Student: The target is an RNase H type-1 domain-containing protein from Spirodela intermedia: MDTTEAGQWKLNVDGASQGNPGSSGGGGILRDSTGCILFAFSNFYNIQTNTVAEAMAIRDGLFLCEEQNITNIVLESDSKVLVDMLRADSCPHWRLKNIWADIMRCRGRITTITHQFREGNQTADALAAHGVRSRRRTVFSFWQDMPLEARGAHRLERLGIPSLRIHRTPLPASPRQWRIAWRRSGVVTIGR

The starting antibody Fv, with heavy (HC) and light (LC) chains each numbered sequentially, is: VH: EVQLQQSGAELVRPGALVKLSCKASGFTLTDYYVHWVKQRPEQGLEWIGWIDVGDGDIIYDPRFRGKASITADTSSNTAYLQLSSLTSEDAAVYYCATESRYSESAMTYWGQGTTLTVSA VL: DIQMTQSPSSLFASLGGKVTITCKASQDVDGILAWFQHKPGKGPRLLIHYATNLQPGIPSRFSGSGSGRDYSFSISNLEPEDIATYYCLQHDEYQTFGGGTKLEIK

Predicted structure:
Amino acid sequence: MDTTEAGQWKLNVDGASQGNPGSSGGGGILRDSTGCILFAFSNFYNIQTNTVAEAMAIRDGLFLCEEQNITNIVLESDSKVLVDMLRADSCPHWRLKNIWADIMRCRGRITTITHQFREGNQTADALAAHGVRSRRRTVFSFWQDMPLEARGAHRLERLGIPSLRIHRTPLPASPRQWRIAWRRSGVVTIGR
Amino acid sequence: EVQLQQSGAELVRPGALVKLSCKASGFTLTDYYVHWVKQRPEQGLEWIGWIDVGDGDIIYDPRFRGKASITADTSSNTAYLQLSSLTSEDAAVYYCATESRYSESAMTYWGQGTTLTVSA
Amino acid sequence: DIQMTQSPSSLFASLGGKVTITCKASQDVDGILAWFQHKPGKGPRLLIHYATNLQPGIPSRFSGSGSGRDYSFSISNLEPEDIATYYCLQHDEYQTFGGGTKLEIK
Repeated sequence: MDTTEAGQWKLNVDGASQGNPGSSGGGGILRDSTGCILFAFSNFYNIQTNTVAEAMAIRDGLFLCEEQNITNIVLESDSKVLVDMLRADSCPHWRLKNIWADIMRCRGRITTITHQFREGNQTADALAAHGVRSRRRTVFSFWQDMPLEARGAHRLERLGIPSLRIHRTPLPASPRQWRIAWRRSGVVTIGR
Repeated sequence: EVQLQQSGAELVRPGALVKLSCKASGFTLTDYYVHWVKQRPEQGLEWIGWIDVGDGDIIYDPRFRGKASITADTSSNTAYLQLSSLTSEDAAVYYCATESRYSESAMTYWGQGTTLTVSA
Repeated sequence: DIQMTQSPSSLFASLGGKVTITCKASQDVDGILAWFQHKPGKGPRLLIHYATNLQPGIPSRFSGSGSGRDYSFSISNLEPEDIATYYCLQHDEYQTFGGGTKLEIK
């Protein structure tokens, strides 16, 4: 994968917590401009608040980017608090002090910071949930190695289709949506 | 297997200086804050301050500024509390405790305490 | 500069009973509050952090609750090993202990 010639890289990250604070994990995915993955990750963070879990996910994604010498990163997160902090280059929360310091060491690699609604960040969400469930750190180099739900979300995100709950019926509500999903995915997966 | 081993009891004279130690085994202090806590006889716990062993930041409770000096030596995996100009008010048990510098928690691991006696 | 007012200063209770200890902060501490058990001759033991989260290995008969400035700690089904002094701690950048509560069981 050509990082310096491809232009921008998109890093989607998410933290998950079962309670605030609660059992927590994080996940993220780095993709090029064509939607091809360079890496994805999931991790377990023990007991954290939502904000700390999301910050740890940003840090972990950026550390993997640093290992691969990736720059020109578009960072996308559904945490408005952290996006606002990153845009201001300011962290008013002492409890994030050392996670923030780690993020700031990588700050120069980021060119754009975008708040993404949860519906547009479903691959990272699935990876974070996997981190909570598996209770371990995993780095994925190929999309086929990702957990099933993350693979499904990744494919839908590459197609530009909003994340859809897979229905038990084989047909979407409109014929056009059915043909697009059918053609792009190759196989319609029946949920539940 | 994770332990904080504090130095032994000290008997010192008023006006003297003492340096108490707290050695970690089973883990590396550079990933932790080290806190120091004082308890005089029949009294409650008083927080003295912490050192972030990873970056060298130090914070003291205002009541201990000028009295206490907290340091750490990463090569020996040991934190220190130095107390100066000792008086009878400094006679107490002193605890060290650690807190992860990366996760939101509290003082999790504690040493056994060091008794400091100040007598003429 | 946060003050922590812990009540009561001492308690007497029966085995198998329940006790409740409170801490009131002089300002909102946003759930950043811990509870410690301290027995003579030993270092304190962390029981609960973030007001409600039990540490690994701590029995579920210990519990914490509260928000803002007002926090509570309870021990149910009291056992003889629970004889100790209990402290709350506001544990943000500056740390502040409550005055402590000495528990005796009869």

Tutor: All structures and shifts in binding here are computed, not measured.

Student: HC Arg101 hydrogen-bonds to target Asn98 but sits near the like-charged target Lys97. Which way does affinity move with HC p.Arg101Asp?

Tutor: Downward, by prediction, and no reliable pose emerges. Arginine's hold on Asn98 probably outweighs any charge repulsion.

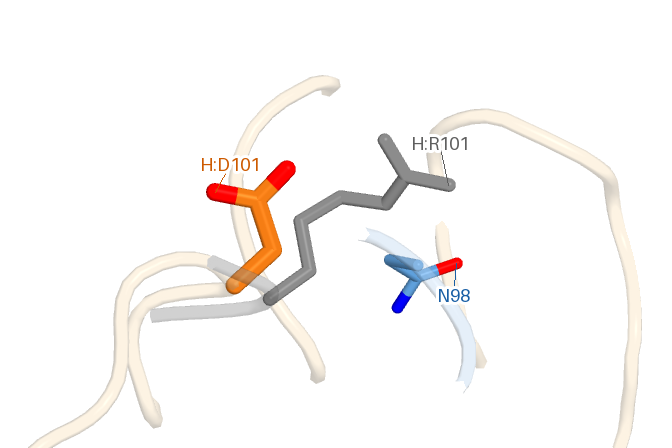
HC p.Arg101Asp by target Asn98, with old side chains gray, new ones orange and target residues blue. These views use one predicted model apiece and draw its polar contacts as dashes; some don't hold up in repeat predictions, and the text doesn't count them.

Student: LC Asp92 grazes target Trp94 and Arg95. Does LC p.Asp92Ser reduce affinity?

Tutor: Yes, predicted affinity drops, and the pose is uncertain. A negative charge may be useful near Arg95.

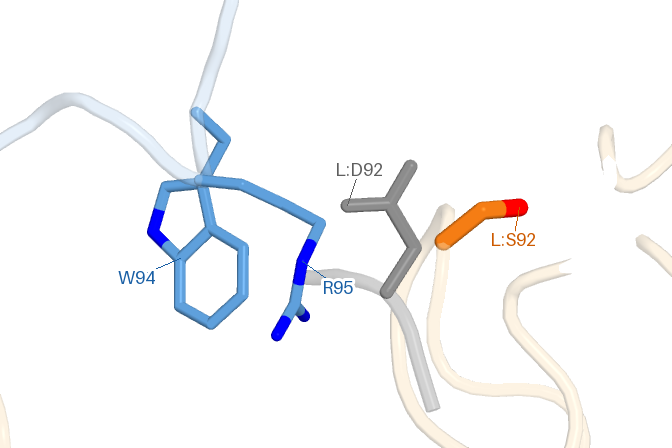
LC p.Asp92Ser by target Trp94 and Arg95.

Student: HC Tyr102 rests against target Asn98, while HC Asp57 and LC Ile32 skim target Lys97 and Arg95, respectively. How would you describe the impact of HC p.Asp57Glu + HC p.Tyr102Leu + LC p.Ile32Leu?

Tutor: Negative, most likely. The mutant has no dependable pose. Losing the aromatic ring may hurt, but no change is isolated.

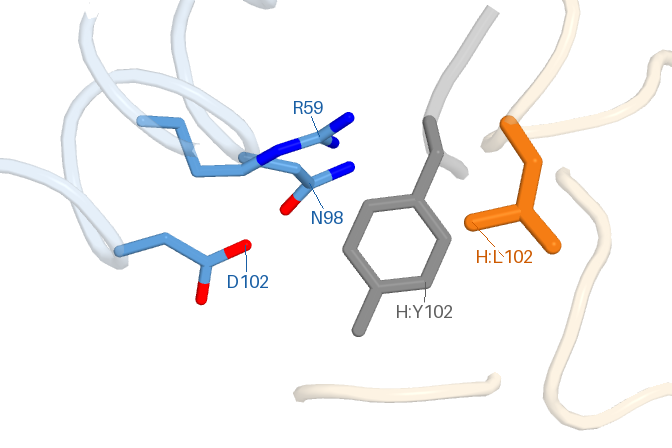
HC p.Tyr102Leu by target Arg59, Asn98 and Asp102.

Student: HC Glu99 brushes target Arg95, and HC Thr108 has no stable contact. Does HC p.Glu99Met + HC p.Thr108Glu compromise recognition?

Tutor: No, predicted recognition improves, making this the baseline. Met99 lightly touches target Trp94, Glu108 makes no lasting contact, and HC Ser105 loses its backbone hydrogen bond to Arg95. These contacts don't readily explain the gain.

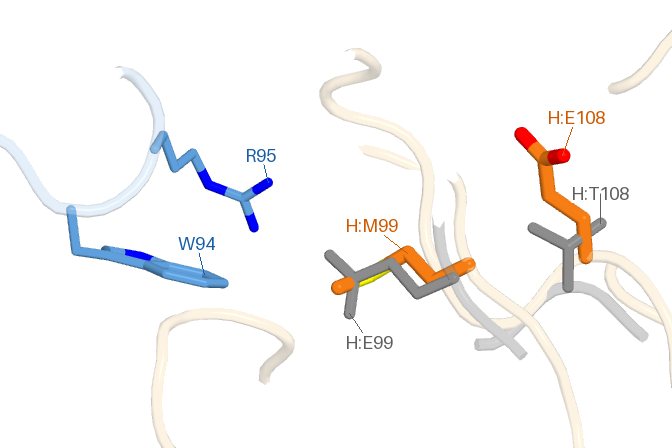
HC p.Glu99Met + HC p.Thr108Glu with target Trp94 and Arg95.

Student: HC Tyr33 lies against target Trp94 and Lys97 and hydrogen-bonds to target Asn98; LC Ile32 grazes target Arg95. What happens to predicted affinity with HC p.Tyr33Phe + LC p.Ile32Phe?

Tutor: It falls sharply, leaving no trustworthy pose. Phe33 lacks the hydroxyl for hydrogen bonding, though the bulkier Phe32 could also be responsible.

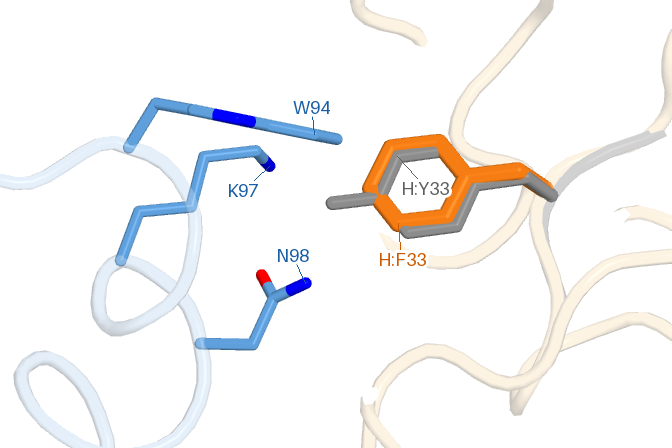
HC p.Tyr33Phe by target Trp94, Lys97 and Asn98.

Student: HC Asp52 forms a salt bridge with target Lys97 and, like HC Arg101, bonds to target Asn98. HC Glu104 bonds to target Thr49 and touches target Val52 and Arg95. Is HC p.Asp52Gln + HC p.Arg101Leu + HC p.Glu104His worth pursuing?

Tutor: No, it is predicted to bind far worse, and its placement is unresolved. Disturbing so many polar partnerships together probably costs too much.

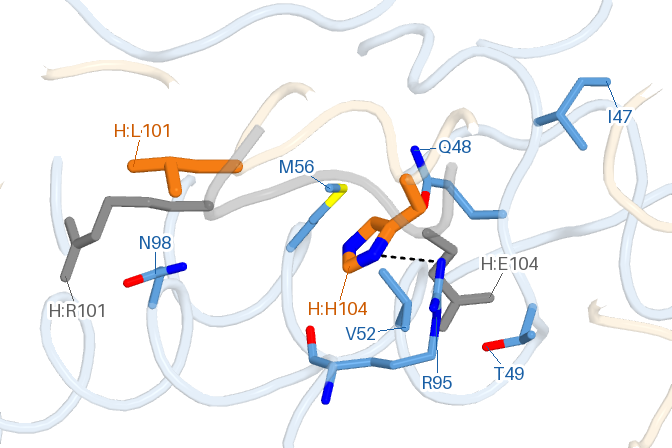
HC p.Arg101Leu + HC p.Glu104His by target Thr49, Val52, Arg95 and Asn98.

Student: HC Asp52 and HC Tyr102 both meet target Asn98, and Asp52 pairs with target Lys97, which HC Asp57 skims. Where does affinity go with HC p.Asp52Trp + HC p.Asp57Tyr + HC p.Tyr102Trp?

Tutor: Steeply downward in the prediction, without a credible pose. Large rings may crowd this polar patch, and tryptophan cannot form the salt bridge.

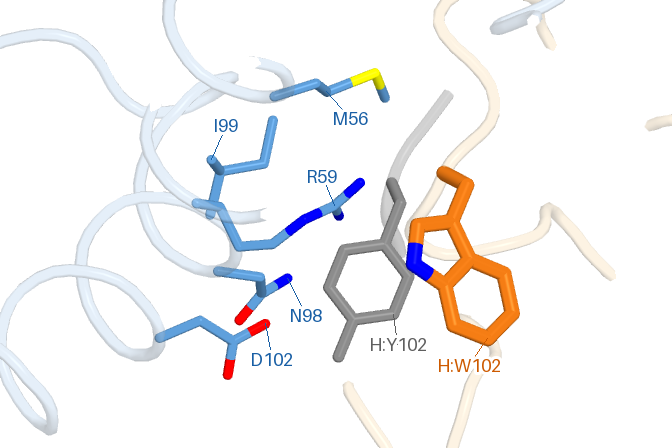
HC p.Tyr102Trp by target Met56, Arg59, Asn98, Ile99 and Asp102.

Student: HC Glu104 contacts target Thr49, Val52 and Arg95, HC Ala106 has no steady partner, and LC Asn53 meets target Ile47. Does HC p.Glu104Pro + HC p.Ala106Gly + LC p.Asn53Tyr reduce affinity?

Tutor: No, it raises predicted affinity greatly and becomes the baseline. Pro104 nestles against target Trp94 and Arg95, with a backbone hydrogen bond to Arg95. Tyr53 covers Ile47 and target Pro21, bonding to the latter's backbone, while Gly106 stays out of contact.

HC Ser103 also gains a bond to target Gln48, and LC Tyr50 reaches Ile47 and Arg95. A reshaped heavy-chain loop and broader aromatic contact may both contribute.

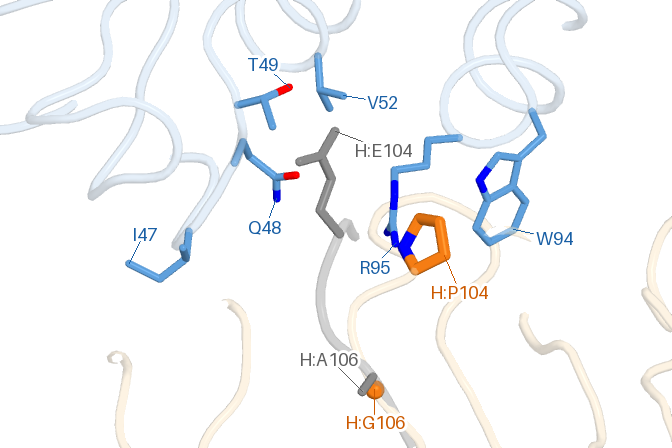
HC p.Glu104Pro + HC p.Ala106Gly by target Thr49, Val52, Trp94 and Arg95.

Student: HC Tyr33 engages target Trp94, Lys97 and Asn98; LC Tyr50 engages target Pro21, Ile47 and Arg95. What is the impact of HC p.Tyr33Leu + LC p.Tyr50Leu?

Tutor: Strongly negative, most likely. Leu33 keeps only Trp94, and Leu50 only Pro21. LC Ile32 settles against Arg95, but LC His91 loses its bonds there and HC Met99 leaves Trp94. Leucine seemingly cannot replace tyrosine's combination of ring and hydroxyl.

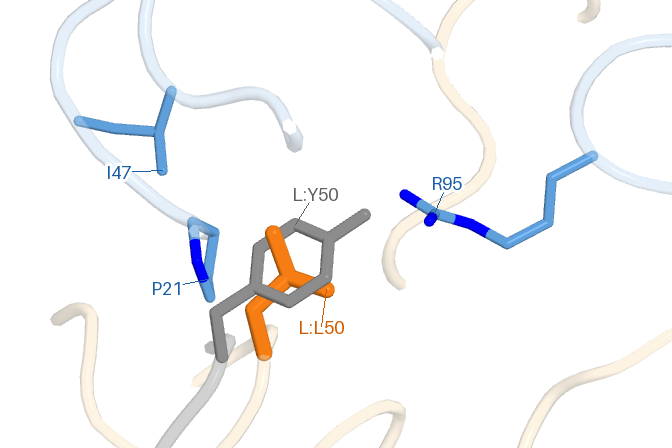
LC p.Tyr50Leu by target Pro21, Ile47 and Arg95.

Student: HC Pro104 sits against target Trp94 and Arg95. Does HC p.Pro104Val compromise recognition?

Tutor: Yes, predicted recognition suffers. Valine keeps the same contacts, backbone bond included, and LC Ile32 gains Arg95, but HC Met99 loses Trp94. Proline's rigidity may hold the loop in a better shape.

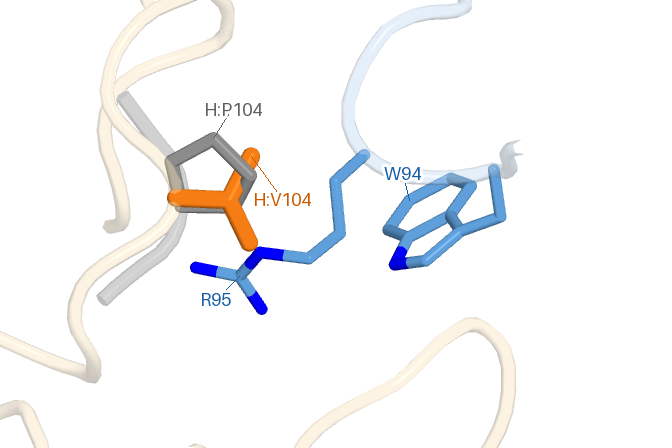
HC p.Pro104Val by target Trp94 and Arg95.

Student: HC Asp52 links target Lys97 and Asn98. Describe the predicted affinity after HC p.Asp52Thr.

Tutor: It plunges, and the pose is indeterminate. Threonine can hydrogen-bond but is uncharged, which suggests the salt bridge is important.

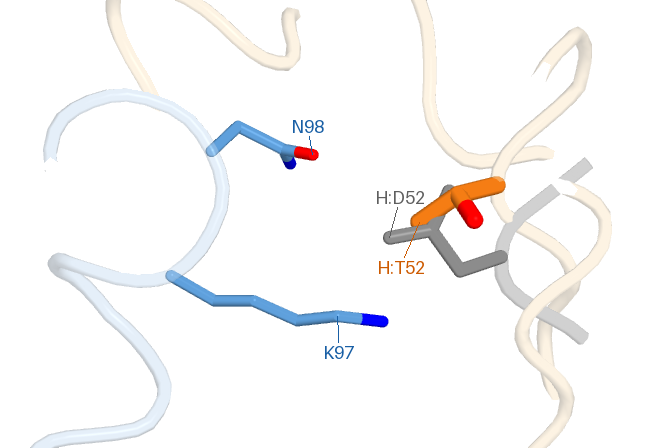
HC p.Asp52Thr by target Lys97 and Asn98.

Student: HC Asp57 only brushes target Lys97. Is HC p.Asp57Gly worth pursuing?

Tutor: Yes, it is predicted to bind better and becomes the baseline. Gly57 has no steady contact, yet HC Tyr33 gains a hydrogen bond to Lys97, HC Phe27 meets target Ile190, and HC Tyr102 meets target Arg184. The benefit looks indirect, perhaps from added backbone freedom.

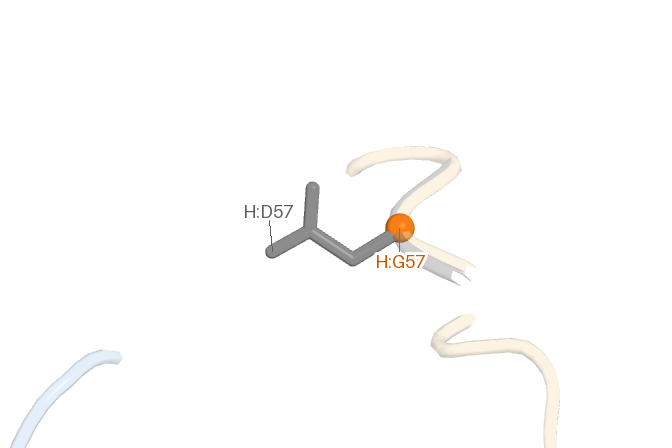
HC p.Asp57Gly, with no target residue close enough to draw.

Student: HC Thr98 grazes target Ile190, LC His91 has a backbone bond to target Arg95, and LC Glu93 leans on target Trp94. Which way does affinity move with HC p.Thr98Phe + LC p.His91Trp + LC p.Glu93Leu?

Tutor: Far downward, by prediction, with no convincing pose. Added bulk or lost polarity could be the cause; the changes cannot be separated.

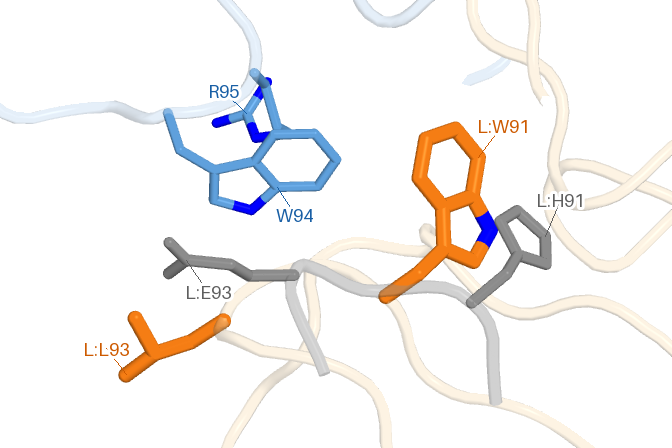
LC p.His91Trp + LC p.Glu93Leu by target Trp94 and Arg95.

Student: HC Pro104 meets target Trp94 and Arg95, HC Gly106 has no stable contact, and LC Tyr53 meets target Pro21 and Ile47. Does HC p.Pro104Val + HC p.Gly106Ala + LC p.Tyr53Asn reduce affinity?

Tutor: Yes, predicted affinity drops heavily. Val104 lacks the backbone bond to Arg95, Asn53 retains only Ile47, and Ala106 finds no partner. HC Tyr102 gains target Ile99, but HC Val2, Phe27 and Tyr32 release target Ile190. Valine alone cost less on an earlier baseline, so the reversions probably add to the loss.

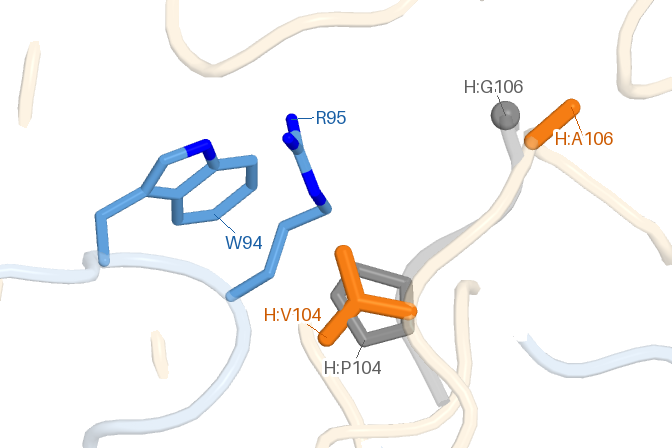
HC p.Pro104Val + HC p.Gly106Ala by target Trp94 and Arg95.

Student: HC Tyr102 touches target Asn98 and hydrogen-bonds to target Arg184; LC Pro56 has a backbone bond to target Arg192. How would you describe HC p.Tyr102His + LC p.Pro56Tyr?

Tutor: Very negative, most likely. His102 keeps Asn98 and gains target Ile99 and Asp102 but loses Arg184. Tyr56 makes no lasting contact, and the HC contacts of Val2, Phe27 and Tyr32 with target Ile190 disappear. The grip on the target's C-terminal stretch appears to matter.

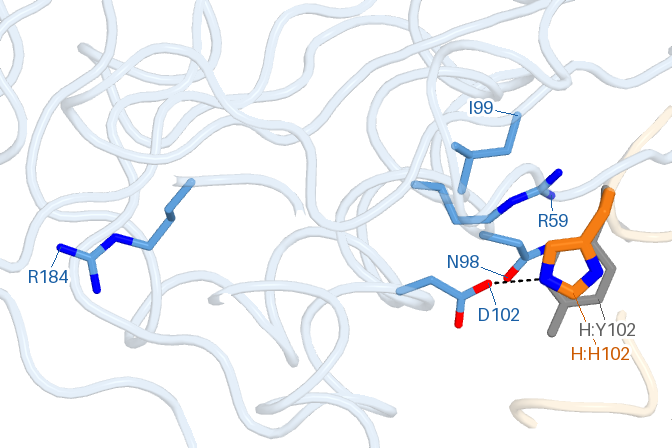
HC p.Tyr102His by target Asn98, Ile99, Asp102 and Arg184.

Student: HC Arg101 holds target Asn98, HC Pro104 meets target Trp94 and Arg95, and LC Tyr53 meets target Pro21 and Ile47. Does HC p.Arg101Lys + HC p.Pro104Phe + LC p.Tyr53Asn compromise recognition?

Tutor: Yes, severely in the prediction, and the pose is unreliable. Lysine keeps the charge without arginine's bonding geometry, but either other change could explain the loss.

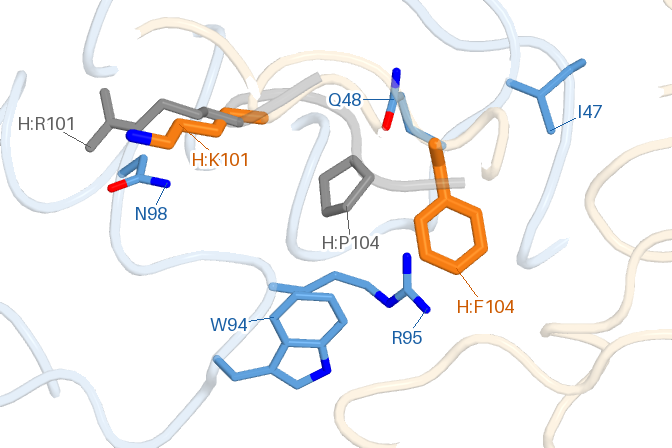
HC p.Arg101Lys + HC p.Pro104Phe by target Trp94, Arg95 and Asn98.

Student: HC Tyr33 rests on target Trp94 and hydrogen-bonds to target Lys97 and Asn98. What does HC p.Tyr33Lys do to predicted affinity?

Tutor: It falls steeply, and no firm pose remains. Lysine removes the ring and may repel Lys97.

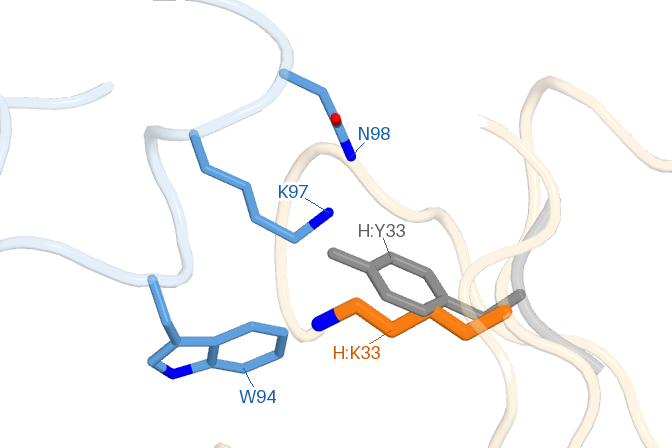
HC p.Tyr33Lys by target Trp94, Lys97 and Asn98.

Student: Which design is best overall?

Tutor: The one carrying HC p.Asp57Gly + HC p.Glu99Met + HC p.Glu104Pro + HC p.Ala106Gly + HC p.Thr108Glu + LC p.Asn53Tyr. It has a confident modelled interface and is predicted to bind far better than the start: VH: EVQLQQSGAELVRPGALVKLSCKASGFTLTDYYVHWVKQRPEQGLEWIGWIDVGDGGIIYDPRFRGKASITADTSSNTAYLQLSSLTSEDAAVYYCATMSRYSPSGMEYWGQGTTLTVSA VL: DIQMTQSPSSLFASLGGKVTITCKASQDVDGILAWFQHKPGKGPRLLIHYATYLQPGIPSRFSGSGSGRDYSFSISNLEPEDIATYYCLQHDEYQTFGGGTKLEIK

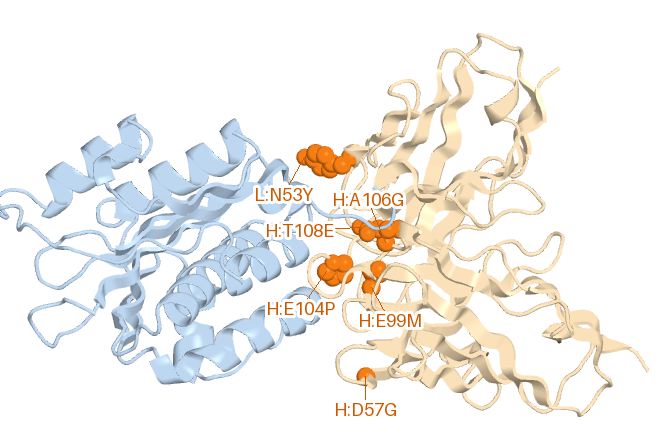
The final complex, target pale blue and binder pale orange, with changed side chains as orange spheres.

Student: What does this target want from a binder?

Tutor: The predictions favor a close fit around the target's helical Trp94, Arg95, Lys97 and Asn98. Lys97 takes acidic partners, HC Asp52 and Asp55. Asn98 takes hydrogen bonds from HC Tyr33, Asp52 and Arg101, while Trp94 suits the rings of HC Tyr33 and Pro104.

Around that core, they favor tyrosines at LC 50 and 53 over target Pro21 and Ile47, HC Tyr102 against target Arg184, and nonpolar contact with target Ile190. Glycine is favored at HC 57, and aspartate at LC 92.

They argue against neutralizing HC Asp52, reversing the charge of HC Arg101, or replacing HC Tyr33 or Pro104. Adding several bulky side chains near the core also fares poorly, though those mutants cannot show which change is responsible.